# Reading a Binder Surface: Changes to a Minibinder for the CopZ Zinc Binding Domain

The surface covered here has two characters. One part is strand: the target's Y42, L44 and N46, the neighbouring run E51 to A55, and I29 and Q32. The other is loop: T8 and C9 on one side, D86, F87 and N88 on the other. Greasy patches sit beside charged and polar groups, so a binder needs both kinds of side chain.

The target is the CopZ zinc binding domain-containing protein, from Bacteria: MKTFKNCTCCKSPWLTREDFLNDTSVELIGYQVNFSYLELGYFLFNHLDCESTIAIPADRFRDFYEGPVFSQRLTGTEFCQGLCKDFNQLDPCDRKCECAYVREIMQVIRTWPKSMQRLAQAAQG

The binder is a 65-residue minibinder, which starts as: GPFYLTGLTEEETLRYVREYVENLPPDVDPLDPYVFRARLKDTGEELLVVAGKAGPEPKLIYYPQ

Predicted starting complex, target first:
């Protein structure tokens, strides 16, 4: 059975994307843009248990966003906030830029309710 | 660990990453991305390098400020 992802460092598997996102040892830390193919840029996650970094193509999360996608490339111009030039920047982009939707996906990942689910589950046990 | 690199020049970092991913076991997906973080000896810059066994080619991913 093919997993969603295995840690490239310690080989720990996540069977589904939800298993990955629910795991409190997995922490979104950044985004490495690919200006040729934005959907092939990498979301970067720390795997806290083994102190490594995991890259996953952003297109694995494309369905988290159903709003408008813009065609303007603002990166490198004076109208860009520069967020995508810093891989550890997690903020949303408020410009009508081709990459803005990727940063909205980051907000869904960044606010994934893993810690609340784990705290509620621990309190029940 | 092998994914946090210090004390290397740019050329040494890229060579290390290439050799590491080229020597991965044959059952590893050749496009599975590996991430290395580096602090370059010659510039002091902190950078990422992303590579897999067959691609992409290792390159420094600059995060200029």
């Amino acid at each position: 059975m093919k997993t969603f992802k295995n840690c490239t460092c310690c080989k720990s598997p996540w069977l589904t994307r939800e298993d990955f996102l629910n795991d409190t040892s997995v922490e979104l830390i950044g985004y490495q843009v690919n200006f040729s193919y934005l959907e092939l840029g990498y979301f970067l996650f720390n795997h806290l248990d083994c102190e490594s970094t995991i890259a996953i193509p952003a297109d694995r999360f494309r369905d988290f966003y159903e709003g408008p996608v813009f065609s303007q490339r603002l990166t490198g111009t004076e109208f860009c906030q520069g967020l995508c030039k810093d891989f550890n920047q997690l903020d949303p982009c408020d410009r009508k830029c081709e990459c803005a939707y990727v940063r909205e996906i980051m907000q869904v990942i960044r606010t994934w309710p893993k810690s609340m689910q784990r705290l509620a589950q621990a309190a029940q046990g | 660990g092998p994914f946090y690199l210090t004390g290397l020049t740019e050329e040494e970092t890229l060579r290390y990453v290439r050799e590491y991913v080229e020597n991965l076991p044959p059952d590893v997906d050749p496009l599975d991305p590996y991430v290395f973080r580096a602090r370059l000896k010659d510039t002091g810059e902190e950078l990422l390098v992303v590579a897999g066994k067959a691609g992409p080619e290792p390159k420094l991913i600059y995060y200029p400020q």

Structures and outcomes alike are computed predictions, judged at the binding interface; nothing has been measured.

In the starting model, binder F3 packs on target C9, and D32 forms a salt bridge with K5. P33 rests on Y42 and A55, Y34 on T8, and V35 on T53 and A55. L48 meets F87, V50 meets Y42, I61 meets Q32, and Y63 sits against K85, D86 and F87. Each candidate below is compared with the parent, the best design so far.

## 1. P33E + Y63I

Q: Would you expect P33E + Y63I to destabilise the binder–target complex?

A: Yes, the complex is predicted to be destabilised, and the parent stays. Both positions are in loops. P33 packs on the target's Y42 and A55; E33 keeps Y42, swaps A55 for P57, and makes a hydrogen bond to K5 through its backbone. Y63 touches K85, D86 and F87, while I63 keeps only F87. The lost aromatic contact may matter, but the two mutations can't be separated.

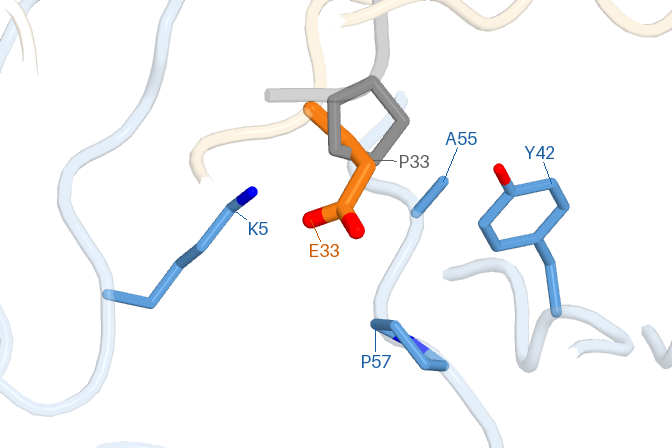
Close-up of P33E, with the old side chain gray, the new one orange, and target residues K5, Y42, A55 and P57 blue. Dashes in these pictures mark polar contacts in a single prediction; the discussion ignores those that don't recur across predictions.

## 2. D32Y + Y34I

Q: Is D32Y + Y34I an upgrade over the parent for binding?

A: No, it's a steep predicted downgrade, so the parent is unchanged. D32, in a loop, pairs its negative charge with the target's K5. Y34, on the first strand, packs on T8 and hydrogen-bonds to K11. The model no longer settles on a trustworthy arrangement, so there are no new contacts to read. Tyrosine at 32 can't supply the lost charge, and isoleucine at 34 can't make the side-chain hydrogen bond; either loss could contribute.

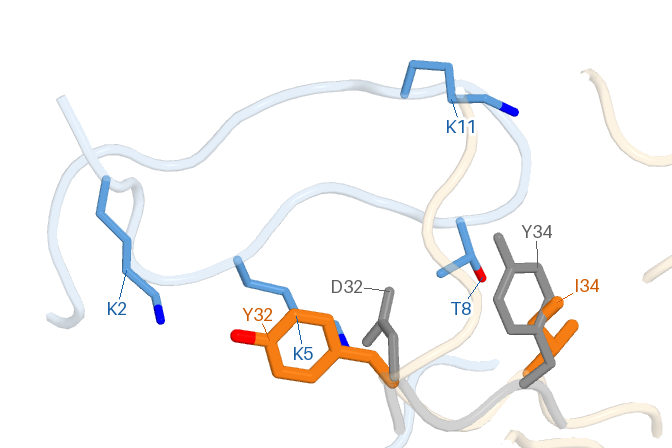
Close-up of D32Y and Y34I, with target residues K2, K5, T8 and K11.

## 3. V35Q

Q: Answer with up, down, or flat: how does the V35Q candidate affect binding?

A: Down, and by a large predicted margin; the parent stays. V35 is on the first strand, where its small greasy side chain packs on the target's T53 and A55. With glutamine there, no reliable docked arrangement emerges. As a single mutation, this one is easy to assign: a polar side chain probably pays a cost for being buried where valine fits comfortably.

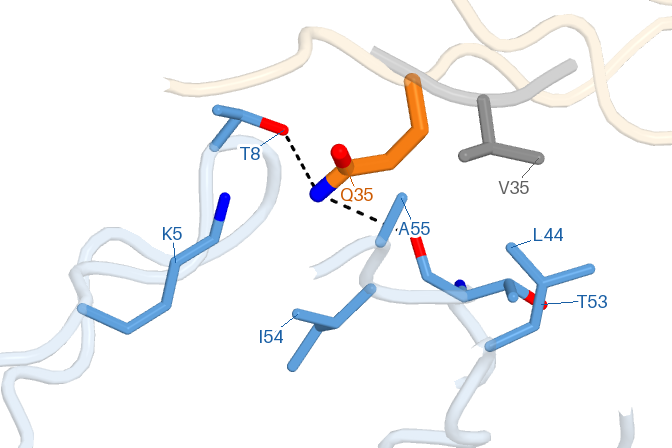
Close-up of V35Q, with target residues K5, T8, L44, T53, I54 and A55.

## 4. P56M

Q: Following P56M, how does the binder compare with the parent in its binding to the target?

A: It is predicted to bind far better, and P56M joins the parent. Yet residue 56, in a loop, only grazes the target's Y42 both before and after. The visible gain is elsewhere: binder R37 now hydrogen-bonds to N46 and to the backbone of E51 and S52. Those new bonds plausibly account for much of the improvement, though the contacts don't show how position 56 brings them about.

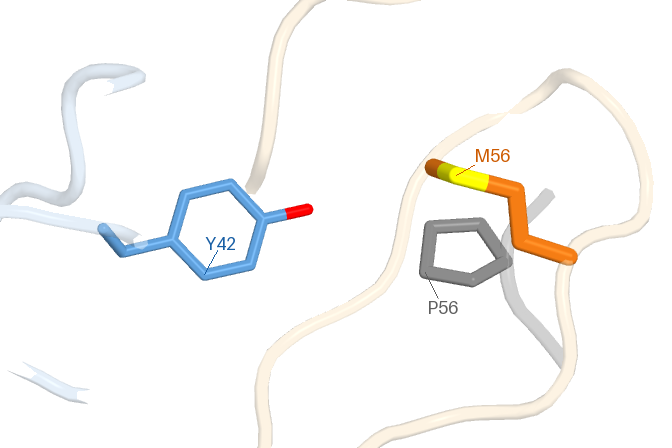
Close-up of P56M, with target residue Y42.

## 5. Y34N + Y63L

Q: Does Y34N + Y63L give this binder better affinity for the target than the parent has?

A: No, much poorer affinity is predicted, and the parent is kept. In the parent, Y34 packs on the target's T8 and Y63 packs on F87. The new model has no dependable pose. Both mutations remove an aromatic ring from the interface, which may weaken it at two points, but this candidate alone can't say which loss weighs more.

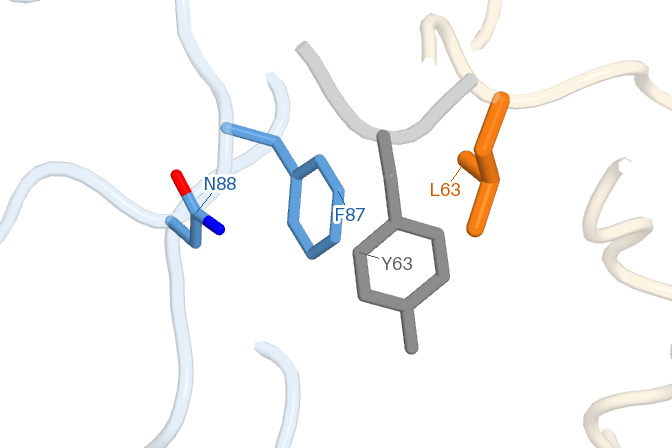
Close-up of Y63L, with the variant laid onto the earlier design's pose and target residues F87 and N88 shown.

## 6. F3I + R37L + Y62D

Q: Would you expect F3I + R37L + Y62D to destabilise the binder–target complex?

A: Yes, strongly so by prediction; the parent stays. F3 packs on the target's T8 and C9, and Y62 lightly touches F87. R37 does the most, hydrogen-bonding to N46, T53 and the backbone of E51 and S52. Leucine can make none of those side-chain bonds, a likely contributor. The modelled complex loses any firm arrangement, and the three mutations share the result.

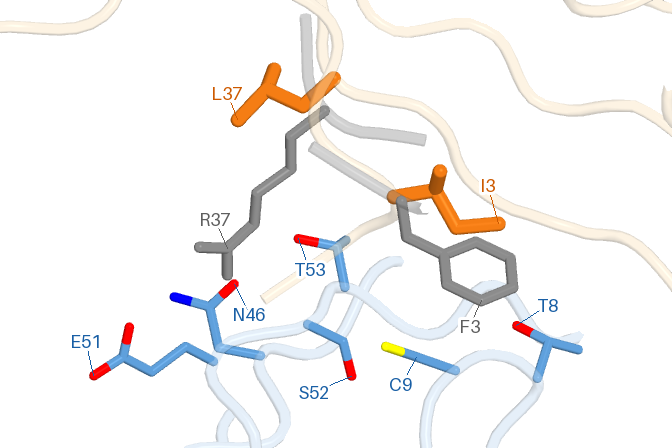
Close-up of R37L and F3I, with target residues T8, C9, N46, E51, S52 and T53.

## 7. V50Q + M56A

Q: Is V50Q + M56A an upgrade over the parent for binding?

A: No, a large downgrade is predicted, and the parent carries on. V50, on the second strand, packs on the target's Y42, which M56 also brushes. The variant gives no pose worth trusting. Glutamine puts a polar group where valine offered a greasy face, while alanine trims M56 to a stub. Either could be responsible.

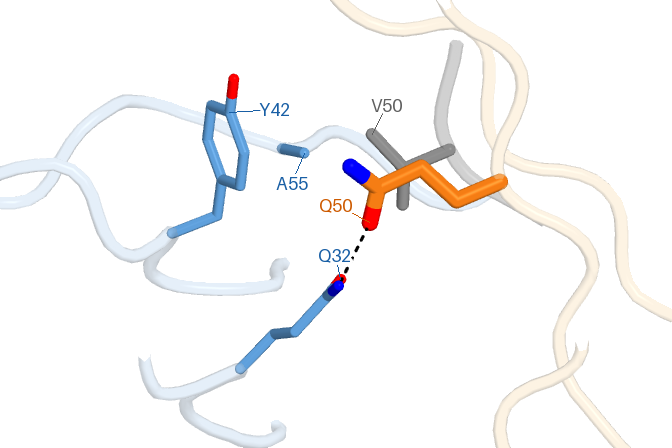
Close-up of V50Q, with target residues Q32, Y42 and A55.

## 8. V50Q + Y62F

Q: Answer with up, down, or flat: how does the V50Q + Y62F candidate affect binding?

A: Down, again by a large predicted margin, with no change of parent. V50Q returns with a different partner. Y62F is the milder swap on paper, removing a hydroxyl from a ring that only skims the target's F87. Once more the model finds no convincing placement. Suspicion falls on the polar group facing Y42, but V50Q hasn't been tried alone.

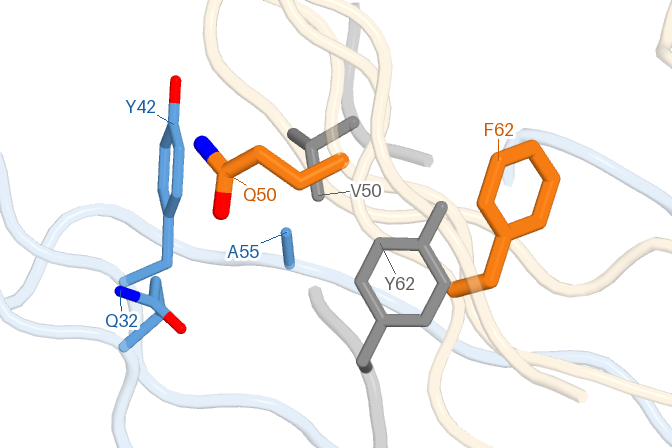
Close-up of V50Q and Y62F, with the variant laid onto the earlier design's pose and target residues Q32, Y42 and A55 shown.

## 9. G52I + I61L

Q: Following G52I + I61L, how does the binder compare with the parent in its binding to the target?

A: It is predicted to bind better, and both mutations enter the parent. G52, in a loop, has no steady contact; I52 just reaches the target's Y42. On the third strand, L61 keeps I61's packing on Q32 and F87. Elsewhere R37 gains packing on E51 and Y63 gains N88, while P64 lets go of F87 and N88. Added greasy surface at 52 may help, but the credit is shared.

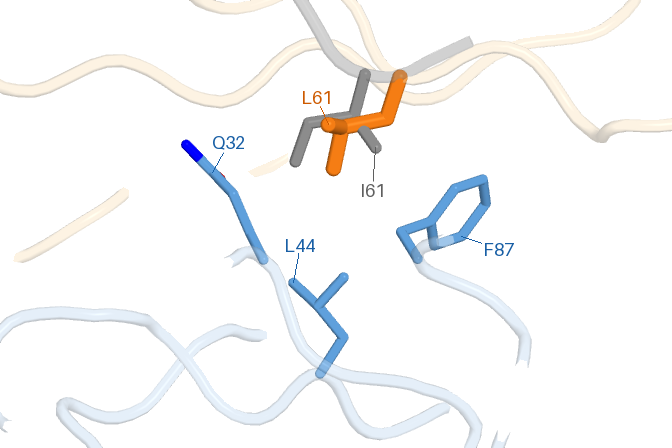
Close-up of I61L, with target residues Q32, L44 and F87.

## 10. V50I

Q: Does V50I give this binder better affinity for the target than the parent has?

A: No, about equal affinity is predicted, and the parent keeps V50. Both side chains pack on the target's Y42. Isoleucine is slightly larger but just as greasy, so the character of the contact survives, which probably explains the even result.

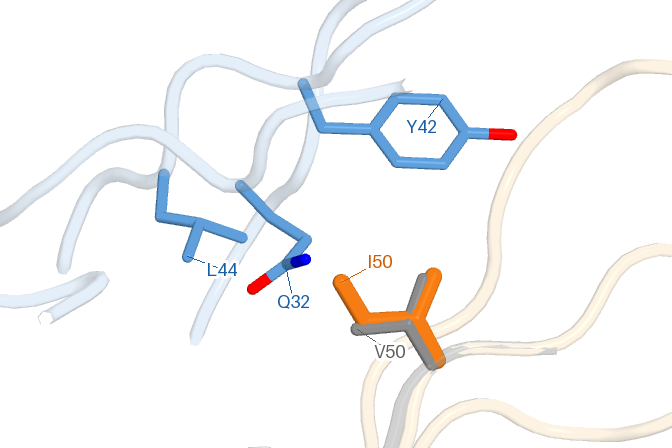
Close-up of V50I, with target residues Q32, Y42 and L44.

## 11. Y63L

Q: Would you expect Y63L to destabilise the binder–target complex?

A: Yes, the complex is predicted to be destabilised, and the parent stays. Now the mutation stands alone. Y63 packs on the target's F87 and N88; L63 holds F87 but loses N88. Leucine is greasy yet smaller and has no ring, so it likely covers less of this loop.

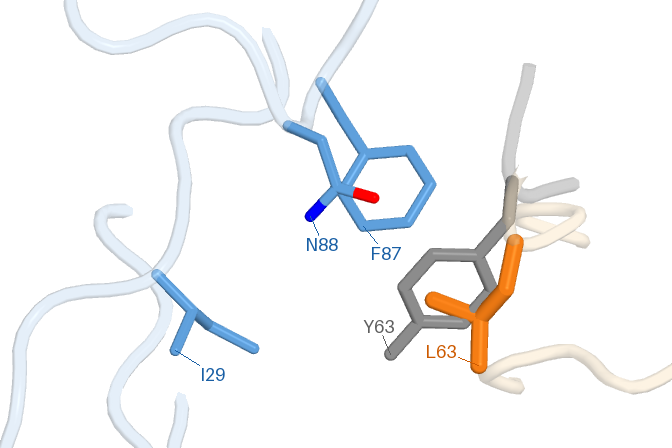
Close-up of Y63L, with target residues I29, F87 and N88.

## 12. R37T

Q: Is R37T an upgrade over the parent for binding?

A: No, it's a predicted downgrade, and R37 is retained. The arginine hydrogen-bonds to the target's N46 and T53 and to the backbone of E51 and S52, and packs on E51 and S52. T37 has no steady contact at all. Threonine is polar, but it is short and uncharged, so it probably can't replace that reach.

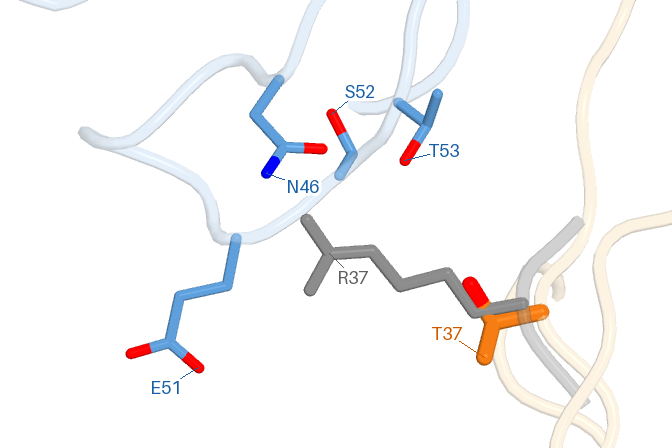
Close-up of R37T, with target residues N46, E51, S52 and T53.

## 13. F3L

Q: Answer with up, down, or flat: how does the F3L candidate affect binding?

A: Flat, by prediction, and the parent keeps F3. Phenylalanine and leucine both pack on the target's T8 and C9 from the binder's first loop. Here a greasy side chain seems to be enough, with or without a ring.

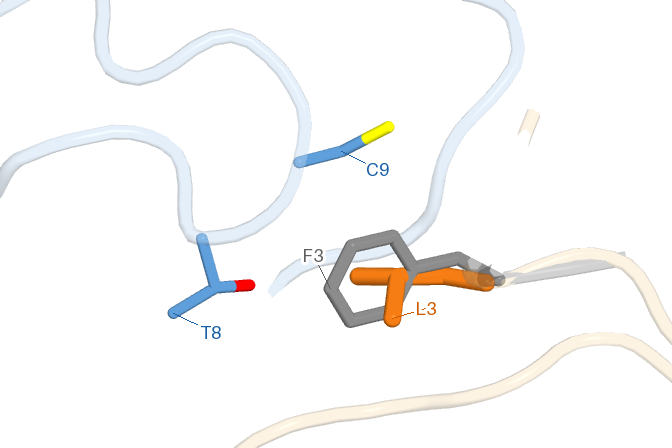
Close-up of F3L, with target residues T8 and C9.

## 14. L48W

Q: Following L48W, how does the binder compare with the parent in its binding to the target?

A: It is predicted to bind far worse, so the parent stays. On the second strand, W48 keeps L48's packing on the target's T53 and F87 and even adds I29. But F3 loses T8, and R37 loses both its packing on E51 and its bond to that residue's backbone. The bulkier side chain probably gains locally at the expense of its neighbours.

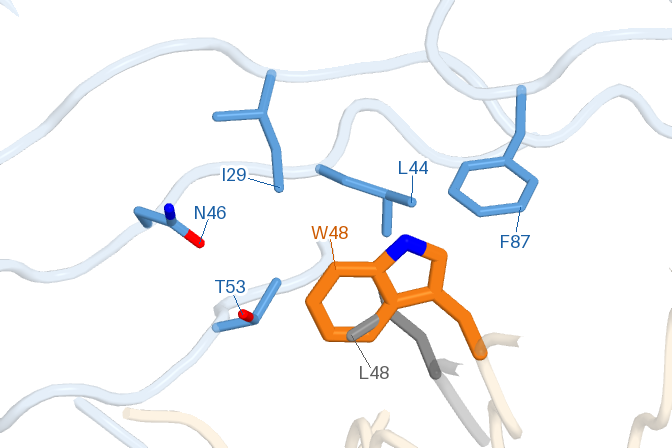
Close-up of L48W, with target residues I29, L44, N46, T53 and F87.

## 15. G1S + Y4H + D32E

Q: Does G1S + Y4H + D32E give this binder better affinity for the target than the parent has?

A: Yes, better affinity is predicted, and all three mutations join the parent. S1 now grazes the target's C9. H4, where Y4 had no steady contact, hydrogen-bonds to the backbone of E51 and packs on that residue. E32 preserves the salt bridge with K5 and adds packing on T8, consistent with the same charge on a longer side chain. The gain belongs to the trio.

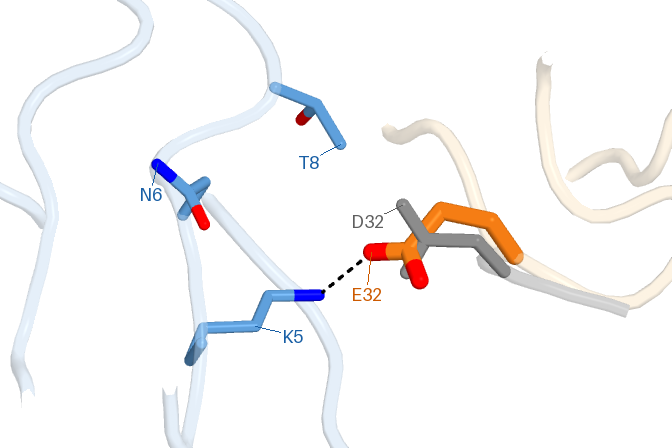
Close-up of D32E, with target residues K5, N6 and T8.

## 16. L48Q + Y62F

Q: Would you expect L48Q + Y62F to destabilise the binder–target complex?

A: Yes, strongly so by prediction; the parent is unchanged. L48's packing on the target's T53 and F87 gives way to a hydrogen bond from Q48 to Q32, and F62 brushes Q32 instead of F87. The binder shifts on the surface: H4 stops packing on E51, V35 loses I54, and R37 loses its bond to N46. One new polar contact likely doesn't repay the lost greasy ones, though the mutations came together.

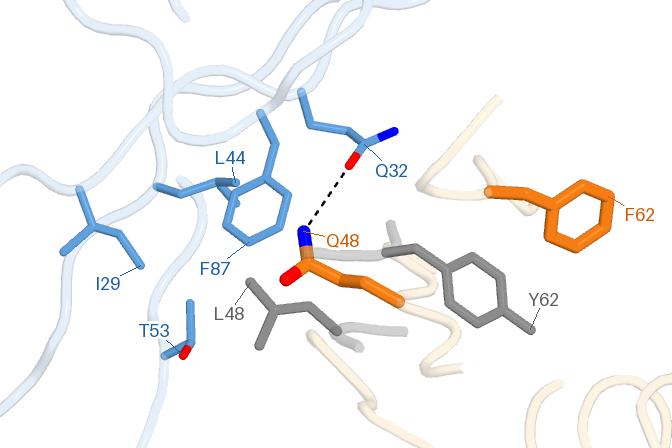
Close-up of L48Q and Y62F, with target residues I29, Q32, L44, T53 and F87.

## 17. L61V + Y63L

Q: Is L61V + Y63L an upgrade over the parent for binding?

A: No, a large downgrade is predicted, and the parent stays. V61 still packs on the target's Q32 and F87. L63 keeps F87 and loses N88, as it did alone, although P64 picks N88 up. Such modest contact changes don't fully explain so large a drop; the smaller side chains may simply fill the site less well.

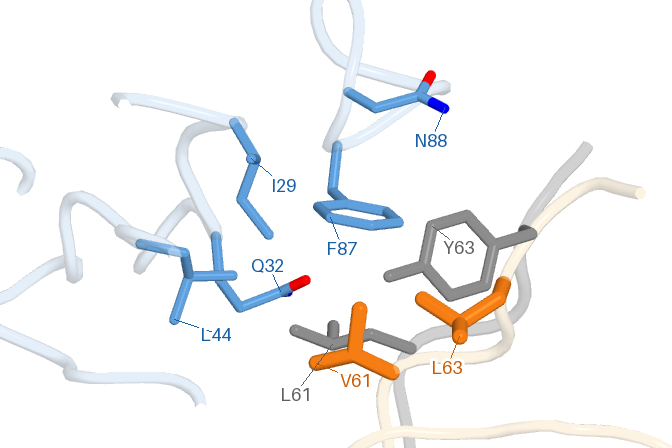
Close-up of L61V and Y63L, with target residues I29, Q32, L44, F87 and N88.

## 18. R37P + P64I

Q: Answer with up, down, or flat: how does the R37P + P64I candidate affect binding?

A: Down, by a large predicted margin, and the parent stands. P37 merely grazes the target's T53, giving up every arginine hydrogen bond. I64 gains packing on D86 and a backbone hydrogen bond to N88, but H4 loses E51 and V35 loses I54. Proline also suits a strand poorly, a likely further cost at 37.

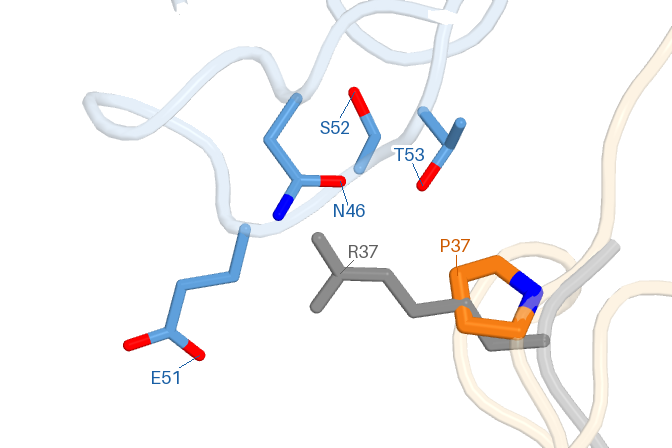
Close-up of R37P, with target residues N46, E51, S52 and T53.

## The final design

The best design overall is the parent left by candidate 15, carrying G1S, Y4H, D32E, G52I, P56M and I61L. It is predicted to be far better than the start, with a confident modelled interface.

Final binder sequence: SPFHLTGLTEEETLRYVREYVENLPPDVDPLEPYVFRARLKDTGEELLVVAIKAGMEPKLLYYPQ

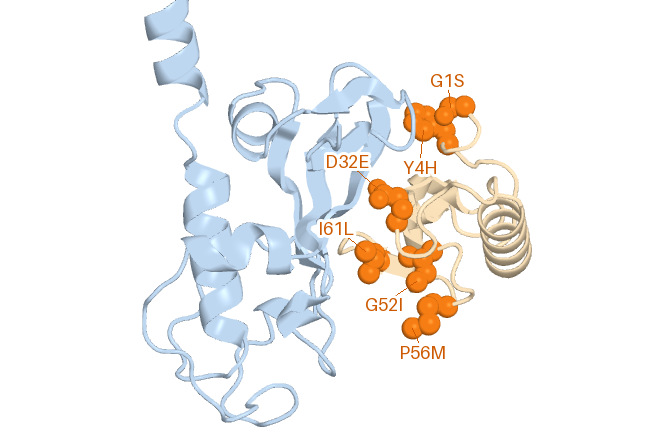
The whole final complex, with the target pale blue, the binder pale orange, and side chains that differ from the start as orange spheres.

## What this target wants from a binder

The predictions favor a long, positively charged arginine at 37, reaching N46, T53 and the backbone of E51 and S52. Threonine alone is worse there, and leucine and proline fail in company. A negative charge at 32 suits K5: glutamate sits in the best design, while tyrosine appears only in a failed pair.

Greasy side chains are favored at 35 and 50, against T53, I54 and A55 and against Y42. Valine and isoleucine are interchangeable at 50; glutamine fails alone at 35 and in both pairs at 50. Position 48 favors leucine over T53 and F87, since tryptophan disturbs its neighbours and glutamine fares badly in a pair. Position 3 accepts phenylalanine or leucine against T8 and C9.

At 63, tyrosine is favored over leucine beside F87 and N88. Leucine at 61 and histidine at 4 belong to improved designs, but their separate worth is untested. Methionine at 56 helps greatly on its own, for reasons its contacts only partly show. Above all, the predictions advise against polar side chains in the greasy centre, and against trading away R37's bonds for a local gain.